The target is NLF92_03020, a UPF0102 protein from Alteromonadaceae; the sequence used here may be just one domain of it. The site spans a helical stretch near its N-terminus, a strand near its C-terminus and the adjoining loops.

Target sequence: MAQNNAQFAYARGLLVEQKVARYLQSKGLILVTQNFSAKCGEIDLVMRDKATWVFVEVKYRKKGSHGTALEQFTAQKRRKLTAAIYVFMAKYNLNPNHVEHRIDLVAIDGNKARWLTSI

The starting binder is a 125-residue nanobody: EVQLQASGGGFVQPGGSLRLSCAASGYTSNFLEMGWFRQAPGKEREFVSAIDLFNGGITYYADSVKGRFTISRDNSKNTVYLQMNSLRAEDTATYYCAPLVLERTSPGSPAYDYWGQGTQVTVSS

Co-folded model of the target and the binder:
């Protein structure tokens, strides 16, 4: 059965996001919500690091694709994520110009997950 | 640094059983899970089973091994096991254990490679 270039993350995509959330919580972040969805895009994890809102993308390398998960976090993907962040912030009455926030990426390639802050 | 040692492979007849072990030494607090992969000649490495290290041992299995293989963990020894029952010829492969590691890094930093050495499992036809 050669159908799977199954990597750790591909076999359990949704559960990997939950594990990432738990790990980040162990590092002091507070989970606010998961899988926030808007027409324009999605946010995998919404977290707090003290007063800062942290919007986390969990990105794994596409099956059969080239390049690392970080390289696959394209400008288009970032624009969709940013749009969803502004929808989230509007819904919760957060002014992006007055509230500290950042985007973090957890990039997963095979058995390696890199947590990249403030990308 | 972390060292991984997969062991317990061997030659077995169809229908037989083997138990693989994966021992990790060194620092492991950033391991999200430990898993087993296998690679048969001419094929890509494929996921077999994993166990969550964070929340009490939730287990995962590839469809091809469900009901036959059982992954488990000895928390006191930092060791993960794969009990393989009802073995078939198609289970013949080199089996690797590897963690899913989460580390805070900067862009451009090389990812860590925590692959363990493989152990050969051969199921006679």
């Amino acid at each position: 059965m050669a159908q799977n270039n199954a990597q750790f993350a591909y076999a359990r995509g949704l559960l990997v996001e939950q594990k990432v959330a738990r790990y980040l919580q162990s590092k002091g972040l507070i989970l606010v919500t998961q899988n926030f969805s808007a027409k324009c895009g999605e946010i995998d994890l919404v977290m707090r690091d003290k007063a800062t809102w942290v919007f986390v993308e969990v990105k794994y390398r596409k099956k059969g694709s080239h390049g690392t998960a970080l390289e696959q976090f394209t400008a288009q993907k970032r624009r969709k994520l940013t749009a969803a962040i502004y929808v989230f912030m509007a819904k919760y009455n957060l002014n992006p110009n007055h509230v500290e926030h950042r985007i973090d990426l957890v990039a997963i390639d095979g058995n390696k997950a890199r947590w990249l802050t403030s990308i | 640094e972390v060292q991984l040692q997969a062991s317990g492979g061997g030659f077995v007849q169809p229908g037989g059983s083997l138990r693989l072990s994966c021992a990790a030494s060194g620092y492991t607090s950033n391991f999200l899970e430990m898993g087993w992969f296998r690679q048969a000649p001419g094929k890509e490495r494929e996921f077999v089973s994993a166990i969550d290290l964070f929340n009490g041992g939730i287990t995962y299995y590839a469809d091809s091994v469900k009901g036959r293989f059982t992954i488990s963990r000895d928390n006191s020894k930092n060791t993960v096991y794969l009990q393989m029952n009802s073995l078939r010829a198609e289970d013949t492969a080199t089996y690797y254990c590897a963690p899913l590691v989460l580390e805070r890094t900067s862009p451009g930093s090389p990812a860590y490679d925590y692959w363990g050495q493989g152990t050969q499992v051969t199921v006679s036809s």

Residues are numbered sequentially along each chain, not by an antibody scheme. All structures and binding changes here are predictions, ranked by how convincing the modelled interface looks, and none is measured. The starting nanobody has no reliable docked position. It serves as the first incumbent, the best design so far, on which each mutant is built and against which it is judged.

## Position 100

What does Leu100Phe do in the nanobody's CDR3? It ranks better and becomes the incumbent. A defined complex appears, with Phe100 against the target's Val16, Ile108, Asn111 and Ala113. The larger ring plausibly anchors the loop on this mostly nonpolar patch.

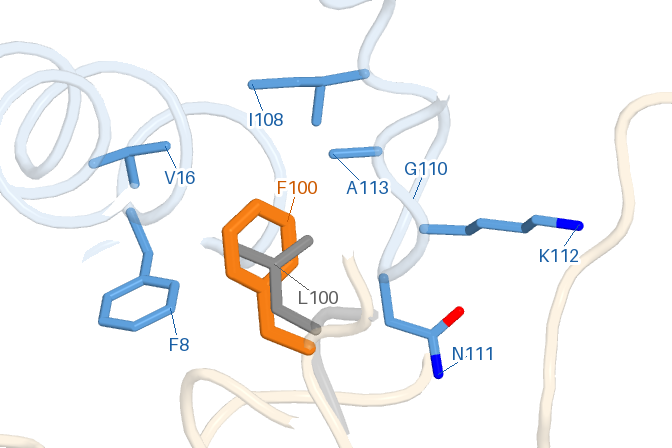
Leu100Phe, with the old side chain in gray, the new one in orange and target residues, including Val16, Ile108, Asn111 and Ala113, in blue. Each close-up shows one of several predicted models, with close polar atoms joined by dashes; the text goes by what most predictions agree on, which may be fewer bonds.

## Position 104

How does Arg104Gly, also in CDR3, fare? It ranks far worse. Arg104 lies against the target's Trp115 and Thr117 and hydrogen-bonds to the latter; with glycine, the complex is no longer well defined. Lost packing and a floppier backbone could both contribute.

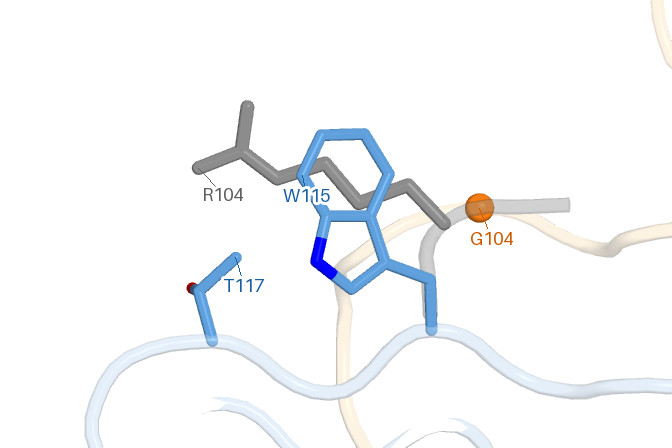
Arg104Gly beside the target's Trp115 and Thr117.

## Positions 52, 107 and 112

What about Asp52Gly/Pro107Met/Tyr112Leu? This mutant ranks far worse, with no dependable placement. In the incumbent, CDR2's Asp52 meets the target's Lys19, while in CDR3 Pro107 rests on target Leu116 and Tyr112 grazes target Asn111 and Lys112. A charge, a rigid proline and an aromatic ring vanish together, so the cause is ambiguous.

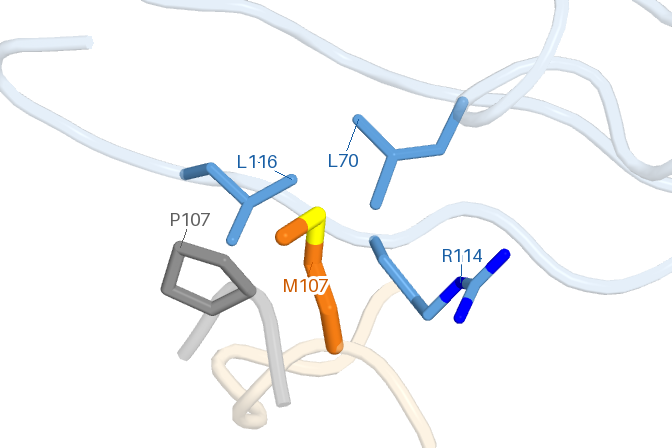
Pro107Met near the target's Leu70, Arg114 and Leu116.

## Positions 52 and 106

Where does Asp52Ser/Ser106Asn land? It too ranks far worse and docks unreliably. CDR3's Ser106 only brushes the target's Leu116, so suspicion falls on Asp52: serine stays polar but offers target Lys19 no negative charge.

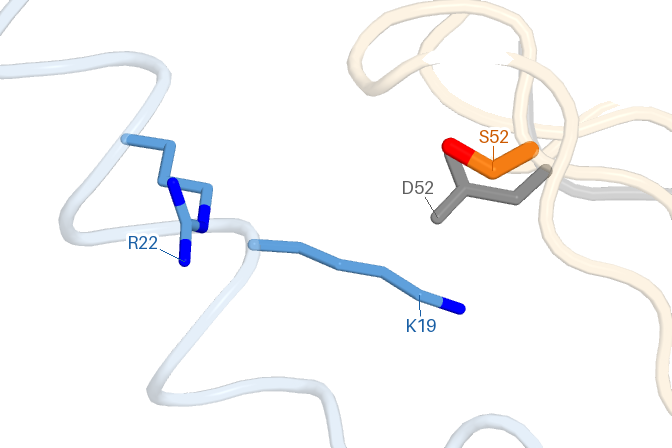
Asp52Ser near the target's Lys19 and Arg22.

## Positions 52 and 113

And Asp52Gly/Asp113Glu? Again the mutant ranks far worse, without a settled complex. CDR3's Asp113 skims the target's Asp109, Gly110 and Asn111, and glutamate keeps its charge. Losing Asp52 is the common thread, though it has not been changed alone.

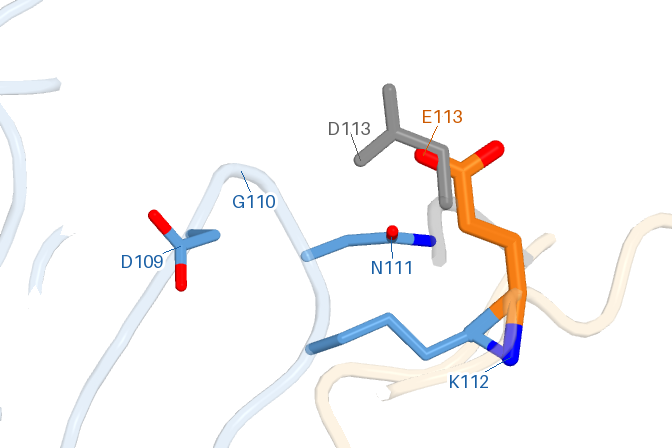
Asp113Glu beside the target's Asp109, Gly110, Asn111 and Lys112.

## Positions 98, 106 and 112

How does the CDR3 trio Ala98Leu/Ser106Ala/Tyr112Phe compare? It ranks worse, and its placement becomes uncertain. The original residues make only glancing contacts: Ala98 with target Asn111, Ser106 with Leu116, and Tyr112 with Asn111 and Lys112. These explain little, though a bulky leucine might disturb the loop's base.

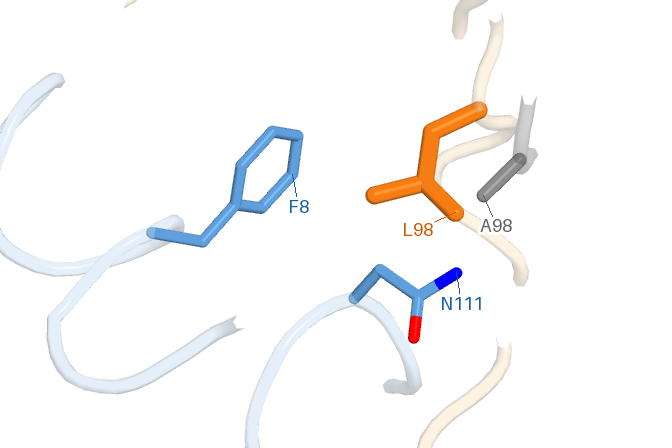
Ala98Leu near the target's Phe8 and Asn111.

## Positions 54 and 113

What comes of Phe54Leu/Asp113Asn? The pair ranks worse. CDR2's Phe54 covers the target's Arg22, Tyr23 and Ser26, whereas leucine reaches only Tyr23. Asn113 grazes target Lys112 instead of the loop before it. Either reduced helix coverage or the lost charge could be responsible.

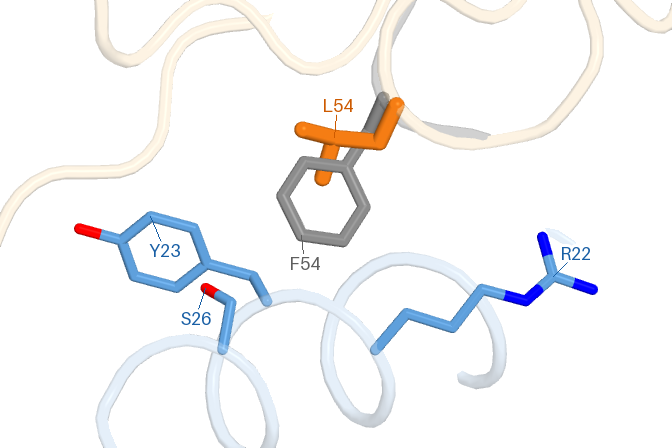
Phe54Leu by the target's Arg22, Tyr23 and Ser26.

## Positions 104, 106 and 109

What happens with Arg104Gln/Ser106Asp/Ser109Ala in CDR3? It ranks about level, and the incumbent stays. Gln104 keeps target Trp115 but gives up Thr117, Asp106 still brushes Leu116, and Ala109 preserves a backbone hydrogen bond to Arg114. Elsewhere, the binder's Phe100 gains target Ala11, while its Tyr60 loses Leu15 and a hydrogen bond to Lys19. Position 104 apparently can do without arginine if it still covers Trp115.

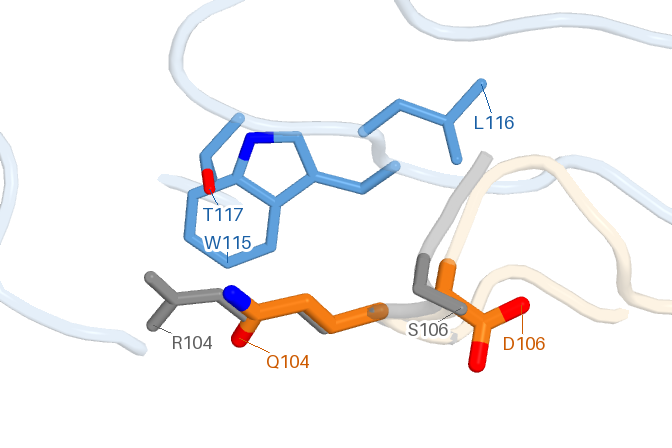
Arg104Gln and Ser106Asp along the target's Trp115, Leu116 and Thr117.

## Position 52

What does Asp52Gln do by itself? It ranks far worse. The predicted complex dissolves into uncertainty, and this time the cause is isolated. Glutamine is longer and neutral; like the glycine and serine results, this suggests that target Lys19 favors a short, negatively charged partner.

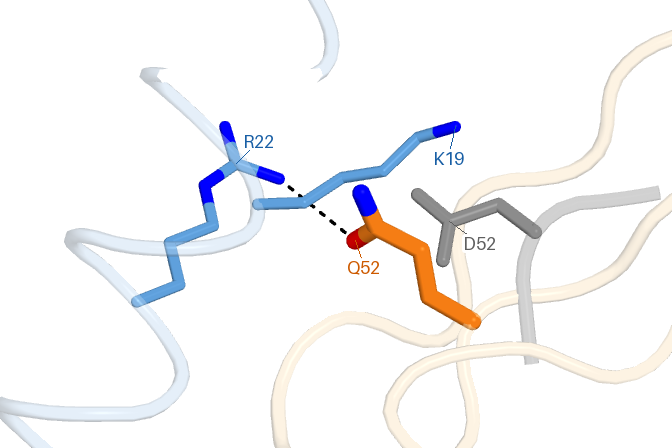
Asp52Gln near the target's Lys19 and Arg22.

## Positions 50, 102, 111 and 114

How does Ala50Asp/Leu102Val/Ala111Ser/Tyr114Asn perform? The mutant ranks far worse and finds no convincing fit. In the incumbent's CDR3, Leu102 nestles against target Val20, Tyr23 and Ala113, Ala111 meets Asp109, and Tyr114 makes a backbone hydrogen bond to Asn111. CDR2's Ala50 grazes target Arg12. Valine may be too short for its patch, but the other mutations could matter as much.

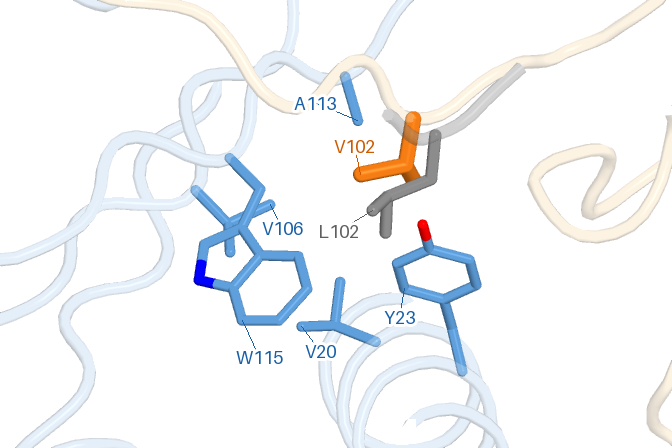
Leu102Val among target residues including Val20, Tyr23 and Ala113.

## Positions 33, 54 and 107

What about Glu33Leu/Phe54Ile/Pro107Ser? It ranks far worse, with no trustworthy docking. The mutations remove CDR1's Glu33 salt bridges to target Arg12 and Lys19, the Phe54 ring on the helix, and the proline against target Leu116. No single loss can be blamed.

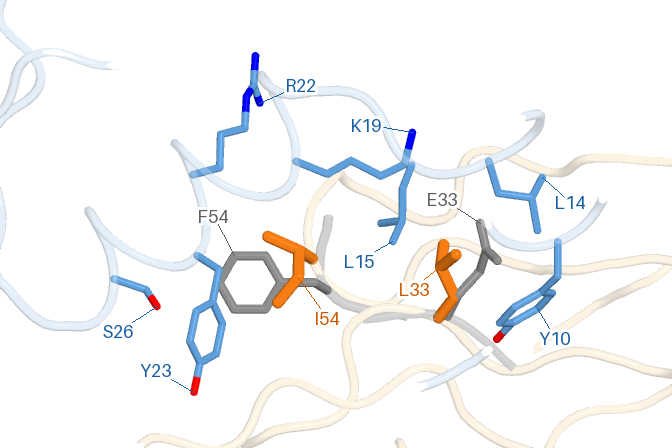
Glu33Leu and Phe54Ile near target residues including Leu14, Leu15, Lys19, Arg22 and Tyr23.

## Positions 102 and 105

How does Leu102Ile/Thr105Val fare in CDR3? It ranks better and takes over as incumbent. Ile102 retains target Tyr23 and Ala113 but drops Val20. Val105 keeps threonine's backbone hydrogen bond with target Trp115 and adds packing on Arg114 and Leu116. The binder's Val101 also gains target Lys112, while its Asn30 leaves Tyr23. Both new side chains branch at the beta carbon, which suits a strand, and valine's extra methyl may suit Leu116, but their effects are not separated.

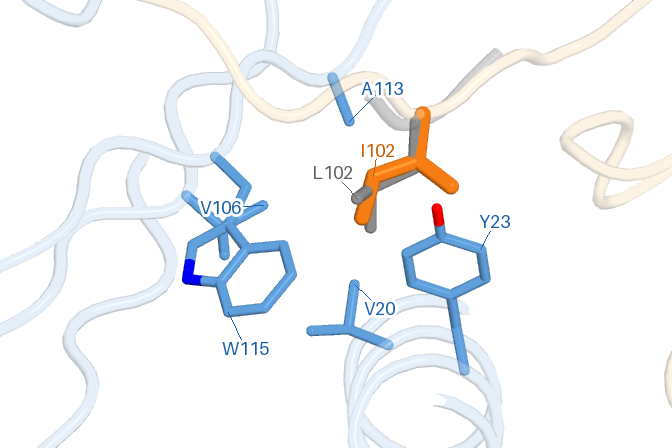
Leu102Ile among target residues including Val20, Tyr23 and Ala113.

## Positions 32, 33, 54 and 100

What results from Leu32Ile/Glu33Leu/Phe54Tyr/Phe100Tyr? This mutant ranks better and is carried forward, with the nanobody shifted on the target. In CDR1, Ile32 adds target Leu15 to Lys19 and Tyr23, and Leu33 trades the salt bridges for packing on Leu14 and Lys19. Tyr54 merely brushes target Arg22, where phenylalanine covered it and Tyr23. Tyr100 keeps target Asn111 but leaves Val16, Ile108, Lys112 and Ala113 for Leu14 and Leu15.

The binder's Asp52 now forms a salt bridge with target Lys19, its Asn30 hydrogen-bonds to Tyr23, and its Phe47 reaches Leu14. Binder Tyr60 loses Leu15, and Glu103 loses a salt bridge to Lys112. Better burial of the two target leucines may explain the gain. Glu33Leu also appeared in a far worse mutant, so its company evidently matters.

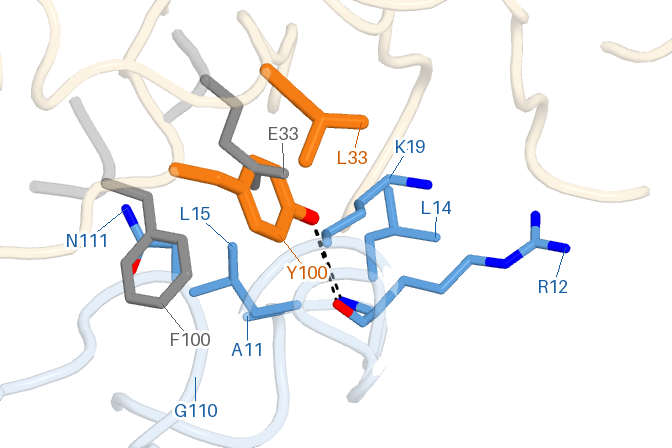
Phe100Tyr and Glu33Leu near target residues including Arg12, Leu14, Leu15, Lys19 and Asn111.

## Position 100 again

What does Tyr100Asn do? It ranks far worse, leaving no well-defined complex. Small, polar asparagine presumably cannot replace the ring against target Leu14, Leu15 and Asn111. Together with phenylalanine's advantage over leucine, this points to an aromatic preference.

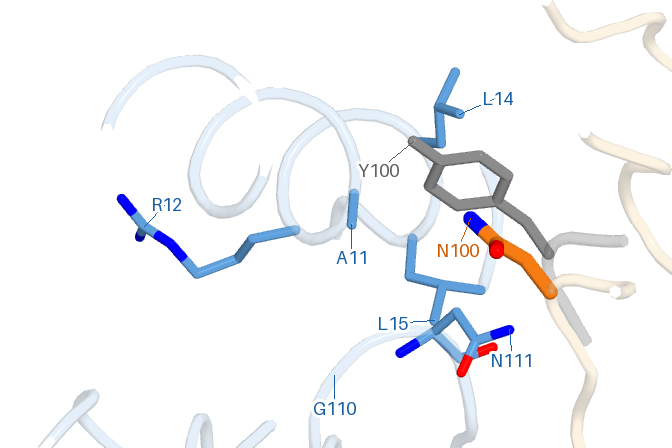
Tyr100Asn near target residues including Ala11, Leu14, Leu15 and Asn111.

## Positions 55, 104 and 111

Where does Asn55Asp/Arg104Lys/Ala111Pro come out? It ranks better and becomes the incumbent. CDR2's Asp55 loses asparagine's contact with target Arg22, Lys104 keeps Trp115 but drops Thr117, and Pro111 grazes Lys112 where alanine had no steady partner. These contacts do not explain the gain; proline might stiffen CDR3.

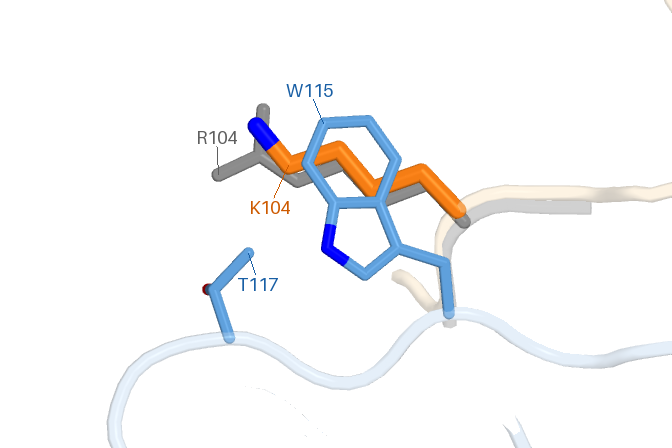
Arg104Lys beside the target's Trp115 and Thr117.

## What the target wants

That last mutant is the overall best, ranking far better than the start with a confidently predicted interface. It carries Leu32Ile/Glu33Leu/Phe54Tyr/Asn55Asp/Leu100Tyr/Leu102Ile/Arg104Lys/Thr105Val/Ala111Pro.

Final sequence: EVQLQASGGGFVQPGGSLRLSCAASGYTSNFILMGWFRQAPGKEREFVSAIDLYDGGITYYADSVKGRFTISRDNSKNTVYLQMNSLRAEDTATYYCAPYVIEKVSPGSPPYDYWGQGTQVTVSS

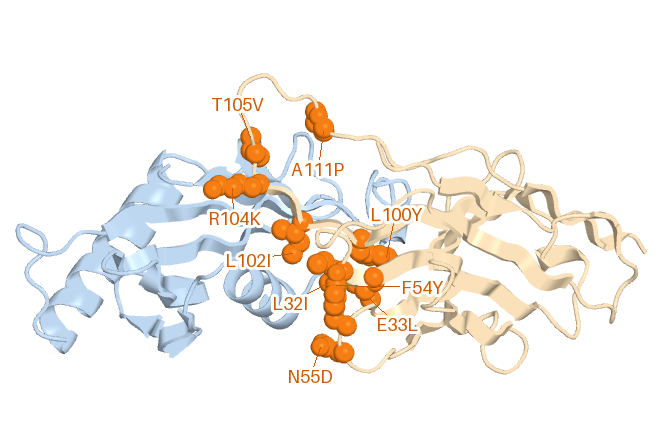
The final complex, with the target in pale blue, the binder in pale orange and side chains that differ from the start as orange spheres.

The predictions favor a CDR3 that pairs with the target like an extra strand, with binder Val101, Glu103 and Val105 making backbone hydrogen bonds along target Asn111, Ala113 and Trp115. Position 100 does best with an aromatic ring: the final tyrosine packs on target Ala11, Leu14, Leu15 and Asn111 and hydrogen-bonds to Ala11's backbone. Branched nonpolar residues suit 102, which finally touches target Val20, Tyr23 and Ala113, and 105, beside Leu116. Position 104 appears to need enough length to cover target Trp115.

On the helical side, the predictions favor Asp52 opposite target Lys19 and, in the final arrangement, nonpolar residues at 32 and 33 over Leu14 and Leu15. Binder Ser29 and Asn30 hydrogen-bond to target Lys27 and Tyr23, while framework Phe37, Arg45, Phe47 and Trp115 surround target Tyr10.

The clearest things to avoid, on these predictions, are replacing Asp52 with a neutral residue, putting glycine at 104, and shrinking position 100 to a small polar side chain.